# Designing a minibinder against a Veillonella nucleotidyl transferase domain

The surface covered by the binder combined helices, strands and loops, with exposed leucines and phenylalanines alongside charged side chains. It belonged to a polymerase nucleotidyl transferase domain-containing protein from Veillonella.

Target sequence, possibly a single domain: MDLLKKYKNNHIIEKLIENIFLYSRFNNVYLFGSILSNVKINISDIDMLLIYDLFTNDIVHSVDNIKAKLKDITGHEIHLTVLSISELNELRFLEKLNSKYLKIK

Starting minibinder, 82 residues: MLSPEERAARVRELAREVAAEARRRGIDPSAFLPRPDGPAPDYRIEEFKEFPRLLREFTVRRLERGGDPLSPDEVRAALREL

Predicted starting complex, target first:
Amino acid sequence: MDLLKKYKNNHIIEKLIENIFLYSRFNNVYLFGSILSNVKINISDIDMLLIYDLFTNDIVHSVDNIKAKLKDITGHEIHLTVLSISELNELRFLEKLNSKYLKIK
Amino acid sequence: MLSPEERAARVRELAREVAAEARRRGIDPSAFLPRPDGPAPDYRIEEFKEFPRLLREFTVRRLERGGDPLSPDEVRAALREL
């Protein structure tokens, strides 16, 4: 898959990947939405999908920390979709994205 | 600490609060509550962002009351039975 190569020179995506330590409590992390579009329309918000296994206080606090830190780092509002593994599968969320996502963890 | 019956009662109470707030916001949660063996869910990604955010708001508020956390999965299961 060449999606990571396609986005190599995207400074926002590079910053999200460089800060992968922020996502340590999550099993998987995906980008989706306008940040992946090649349309020359300004990106206003960054859409991210965070997948966890067990719902804990650590997950809740990590979500808040990620949103705040990435807003500071990127200068964009961060819209986090947080799902358990069960929710991801039952809702078929990745299917709904129709391959328009980038797994960064 | 909580018996299975006490936990189920707490989950049902939270599910009722979530349902009431969803109605106030004009959110229809039925598209986001598929049964495991049922048809594929029929929702749009834009609609989905709003309901999971609402669920998280309520589950976080309950964490502040102490005790074991009530997960979004448990609340969704209870919502299916309302």

Nothing was measured experimentally; all structures and binding effects were computational predictions. Each variant introduced swaps into the baseline, the best binder up to that point.

## F48D + R76E

This pair was predicted to be strongly deleterious, leaving no reliable pose. In binder helix 2, F48 had rested against target T81, L83, L91 and F93, while R76 in helix 3 had paired with target E90. Either new carboxylate could have been responsible, one facing hydrophobic residues and the other acidic ones.

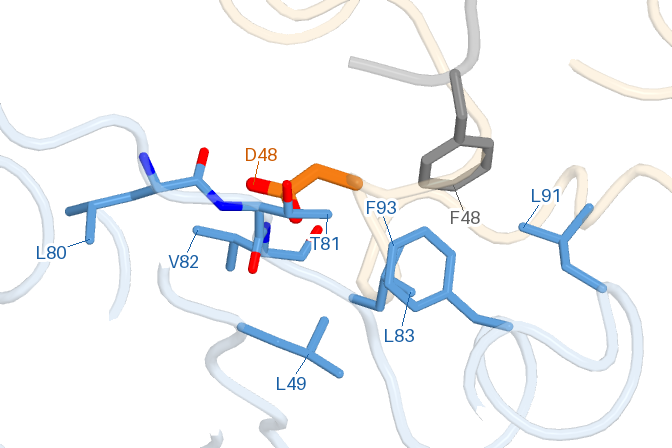
F48D overlaid on the baseline pose, with the old side chain gray, the new one orange, and target residues including L83, L91 and F93 blue. Throughout, dashed lines are the polar contacts of just the one model drawn; the text follows the consensus of the predictions, so the two can differ.

## D73E + R80Y

These helix 3 swaps were expected to reduce affinity sharply. D73 had hydrogen-bonded to target S84, and R80 had formed a salt bridge with target E90. The variant could not be placed confidently, perhaps because it lengthened an acid and removed a positive charge beside target glutamates.

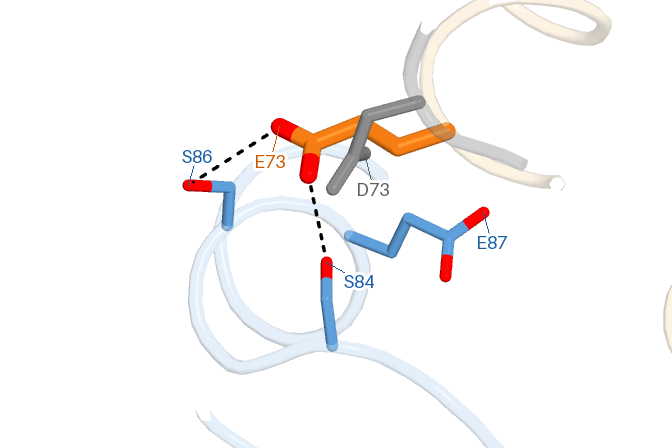
D73E beside target S84, S86 and E87.

## Y43F + F48N

The variant came out far behind in the prediction, its placement uncertain. The binder's loop residue Y43 had contacted target L91, F93 and K96 and hydrogen-bonded to the L91 backbone. Phenylalanine lacked the hydroxyl for that bond, and asparagine made position 48 polar, so either swap may have hurt.

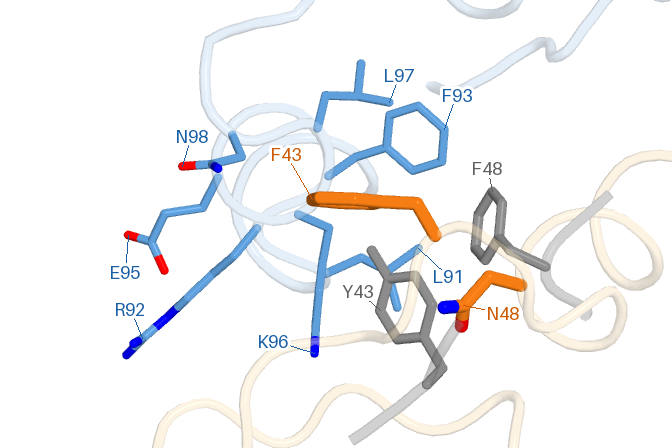
Y43F + F48N on the baseline pose, near target L91, F93 and K96.

## D42N + Y43Q

The modelled interaction got much weaker with these loop swaps, and no dependable pose emerged. D42 had only grazed target K96, making loss of the well-packed Y43 ring the likelier cause.

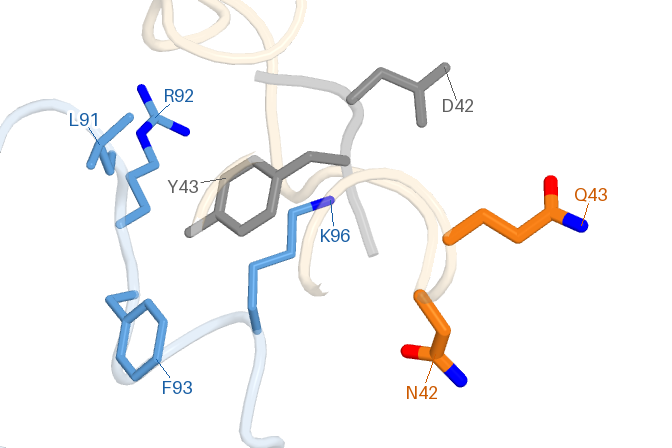
D42N + Y43Q on the baseline pose, near target L91, R92, F93 and K96.

## K49P + R76E

This combination was predicted to impair binding severely. K49 and R76 had formed salt bridges with target D47 and E90, respectively, which neither replacement could supply. Proline may also have distorted helix 2, though the complex was too uncertain to show it.

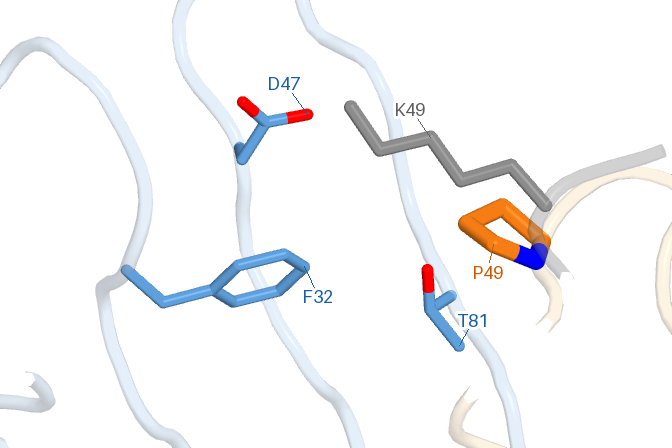
K49P on the baseline pose, near target F32, D47 and T81.

## F48I + R76Y

A large loss of affinity was expected here, again without a trustworthy pose. Isoleucine stayed hydrophobic, but its branching near the backbone may have fitted poorly against target L91 and F93. Alternatively, losing the charge that paired R76 with target E90 may have been enough.

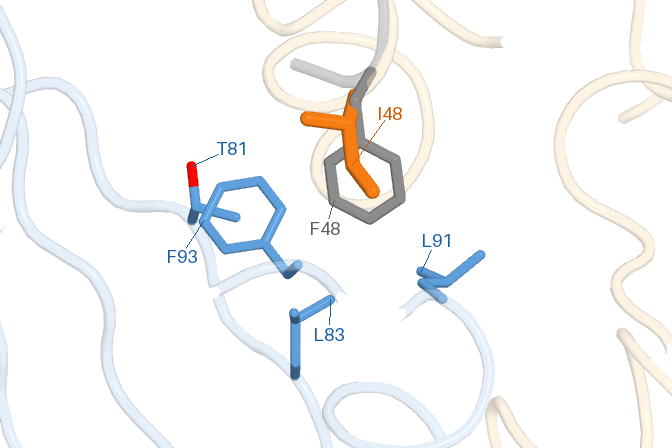
F48I among target T81, L83, L91 and F93.

## P52F + P69G

These swaps were predicted to be beneficial, and both entered the baseline. P52 in helix 2 had made no lasting contact, whereas F52 lay against target L83, E87 and L91. The loop swap P69G removed a glancing contact with target F55. Elsewhere, binder P34 and T59 lost packing, and P41 lost a backbone hydrogen bond. New hydrophobic burial, perhaps with a more regular helix, plausibly outweighed these losses.

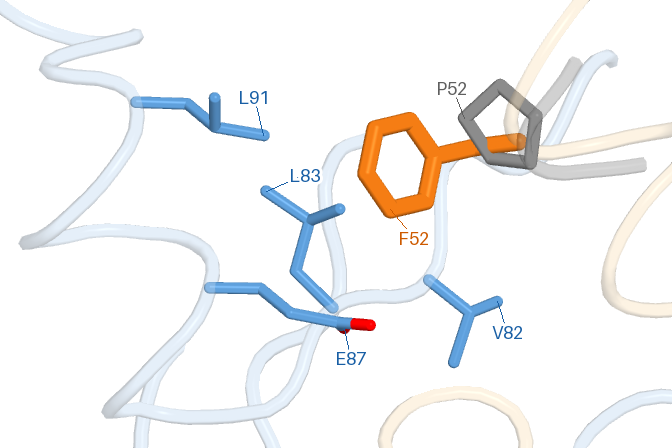
P52F beside target V82, L83, E87 and L91.

## L33M + I45Q

This variant fell far behind the new baseline in the prediction and had no reliable placement. The binder's loop residue L33 had only brushed target L91, but I45 in helix 2 had nestled against target F93, K96 and L97. Putting a polar amide there was probably the greater cost.

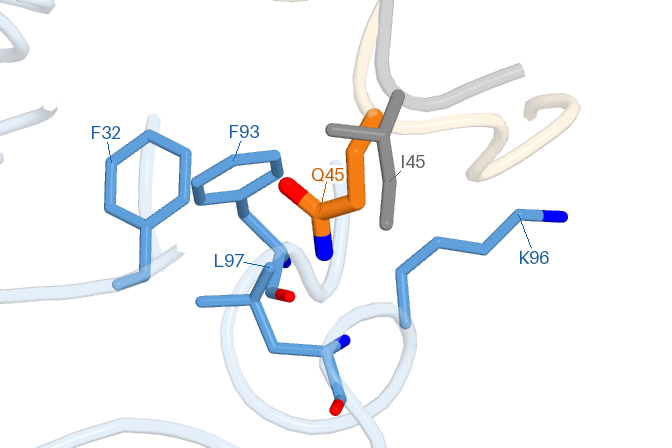
I45Q on the baseline pose, near target F93, K96 and L97.

## R35H + F48D

The pair was predicted to be highly deleterious, with the pose left unresolved. Because binder R35, in a loop, had made no persistent contact, suspicion fell mainly on placing a charge against target L83, L91 and F93.

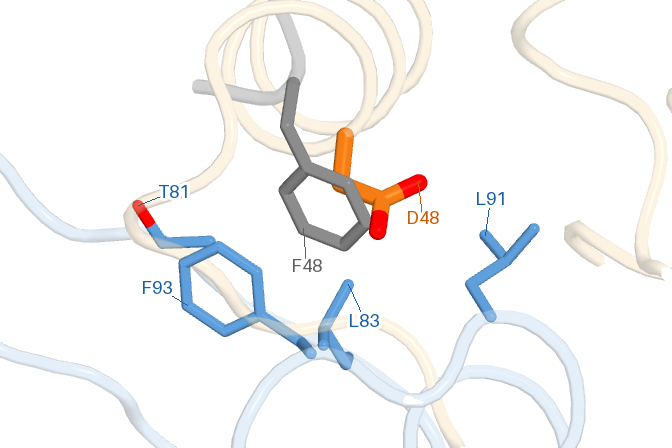
F48D on the baseline pose, near target T81, L83, L91 and F93.

## K49I + D73Q

These swaps were predicted to be roughly neutral and were not kept. I49 retained contact with target F32 but lost the salt bridge to D47. Q73 traded a hydrogen bond with target S84 for one with Y52 and removed a like charge near E87. Either the changes offset each other or neither original interaction mattered greatly.

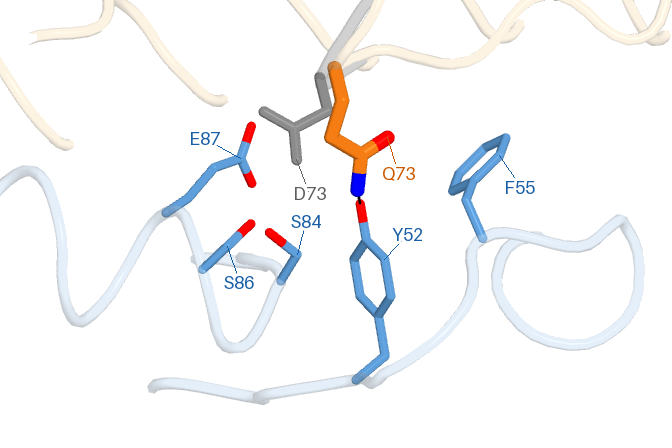
D73Q beside target Y52, S84 and E87.

## A40P + F48L

The modelled interaction got stronger, and both swaps were carried forward. In the binder loop, P40 touched target R92 as alanine had. L48 kept target L91 and F93 while giving up T81 and L83, and binder F32 and R76 gained packing against target L91 and E87, respectively. A stiffer loop or a better-fitting leucine could have explained the gain.

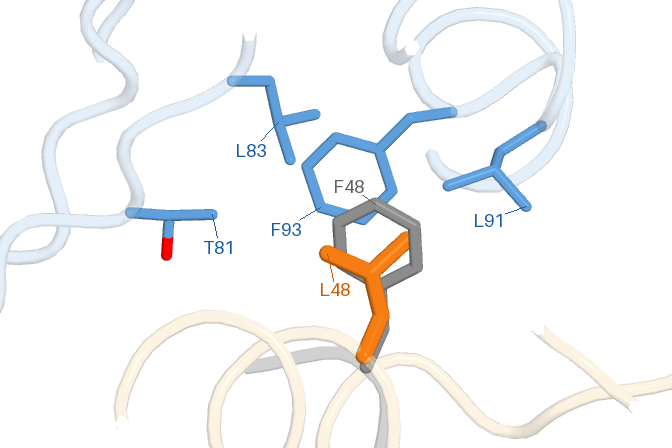
F48L among target T81, L83, L91 and F93.

## L48Q + P72K

This variant was expected to reduce affinity greatly. Q48 held target F93 but lost L91. In helix 3, K72 exchanged proline's packing against target F55 for hydrogen bonds to Y52 and the V82 backbone, plus a salt bridge with E87. Among other shifts, binder Y43 lost target F93 and binder D73 lost its bond to target S84. The added polar contacts apparently could not repay the lost packing.

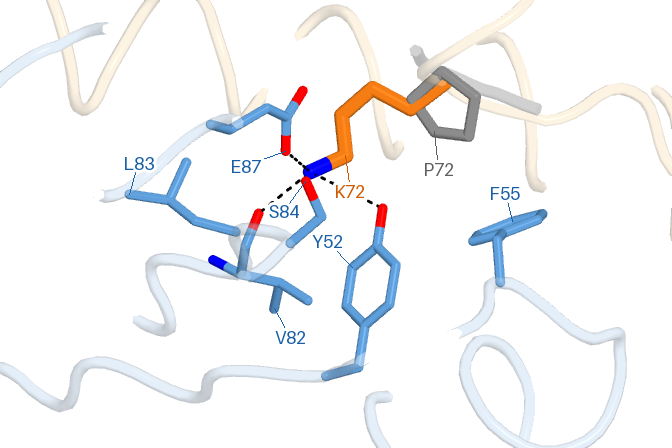
P72K beside target Y52, F55, V82 and E87.

## L48N + K49P

These neighboring swaps were predicted to impair binding heavily, and no credible pose remained. L48 had covered target L91 and F93, while K49 had reached target F32, H79 and D47. A polar side chain followed by proline probably compromised both packing and helix geometry.

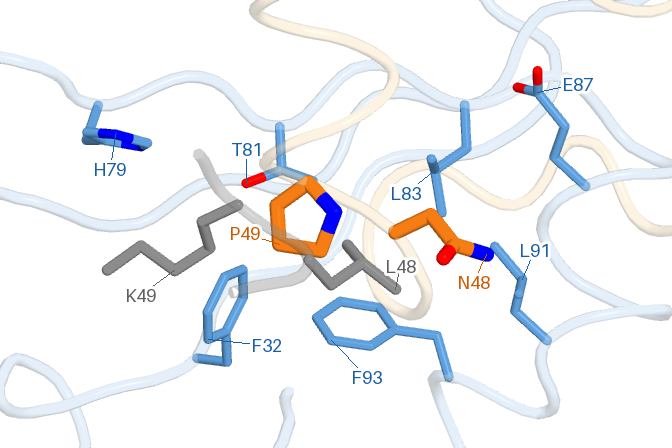
L48N + K49P on the baseline pose, near target F32, H79, L91 and F93.

## L55M + G66T

This helix 2 pair came out ahead in the prediction and became the baseline. L55 had scarcely reached target E87, and neither G66 nor the new residues made steady contact, so direct contacts did not explain the result. Binder P34 gained packing against target E90 and L91, and binder R56 against target V63, suggesting an indirect adjustment.

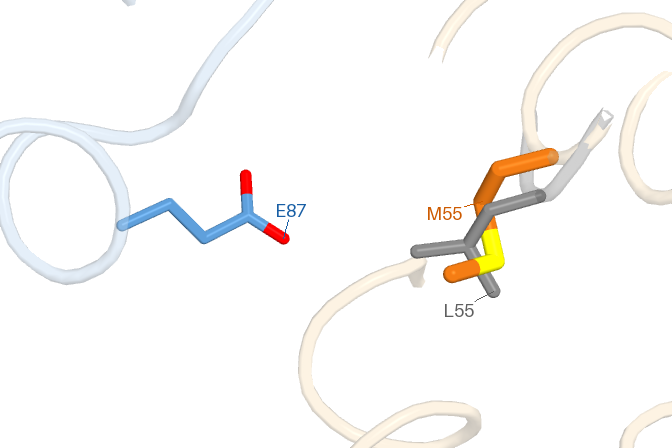
L55M near target E87.

## F52H + D73E

The modelled interaction became far weaker. H52 left phenylalanine's site on target L83, E87 and L91 for T81 and V82, hydrogen-bonding to the V82 backbone. E73 bonded to target Y52 instead of S84 and stayed near the negative E87. Binder F32, Y43 and K49 also lost packing, suggesting a wider loosening.

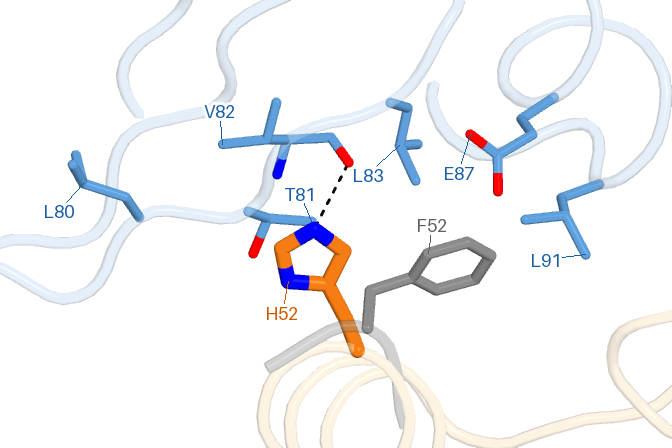
F52H among target T81, V82, L83, E87 and L91.

## L48S + K49P

This pair was predicted to be strongly deleterious and gave no dependable complex. Serine was probably too small and polar to cover target L91 and F93, while proline removed the charge facing target D47 and may have bent the helix.

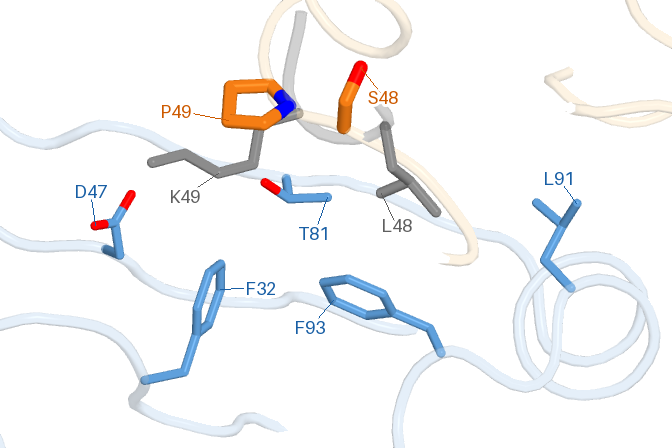
L48S + K49P on the baseline pose, near target F32, D47, L91 and F93.

## F52W + R56N

These helix 2 swaps were expected to lower affinity substantially. W52 contacted target V82 and its backbone instead of L83, E87 and L91, resembling the histidine variant. N56 lost arginine's packing against target V63 and its salt bridge with D64. Either loss could have accounted for the outcome.

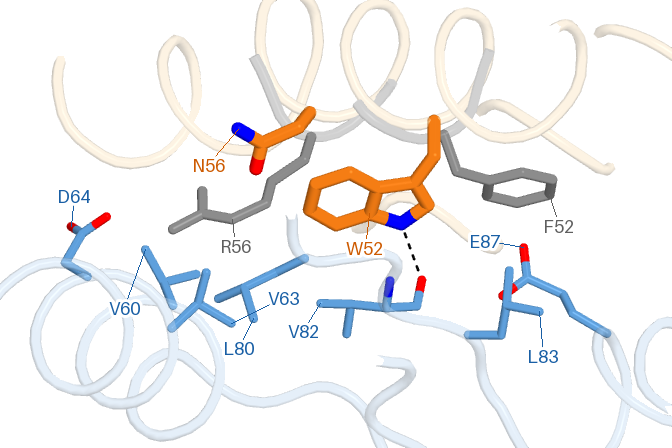
F52W + R56N near target V63, D64, V82 and L83.

## The resulting design

The best design carried A40P + F48L + P52F + L55M + G66T + P69G. It came out far ahead of the start in the prediction, with a confidently modelled interface.

Final sequence: MLSPEERAARVRELAREVAAEARRRGIDPSAFLPRPDGPPPDYRIEELKEFFRLMREFTVRRLERTGDGLSPDEVRAALREL

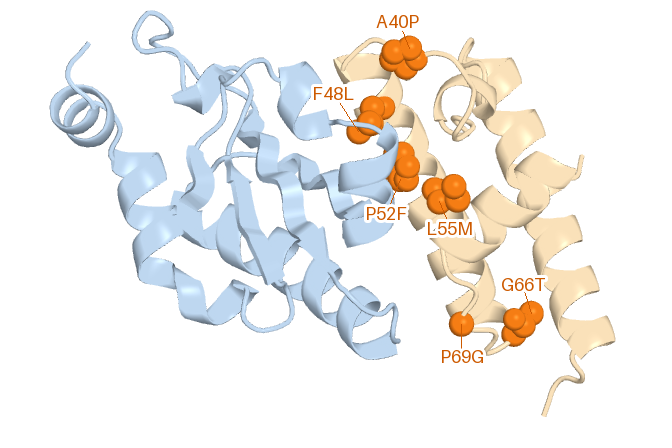
The final complex, with the target pale blue, the binder pale orange and side chains differing from the start as orange spheres.

## What the target wanted from a binder

The predictions favored hydrophobic coverage of target L83, L91, F93 and L97. The binder supplied it through Y43, which also hydrogen-bonded to the target backbone, the aliphatic I45 and L48, and the plain aromatic ring of F52. Binder P72 covered target F55 separately.

Around this core, the favored design matched target acids with basic residues: binder K49 with target D47, R56 with D64, R76 with E87 and E90, and R80 with E90. The K49 salt bridge appeared dispensable, at least alongside D73Q.

The predictions disfavored variants with glutamine at binder positions 43 or 45, polar residues at 48, proline at 49, histidine or tryptophan at 52, lysine at 72, glutamate at 73, or loss of arginine at 56, 76 or 80. Because swaps always came in pairs, these individual preferences remained inferences. The broadest pattern was that new hydrogen bonds did not make up for lost hydrophobic packing.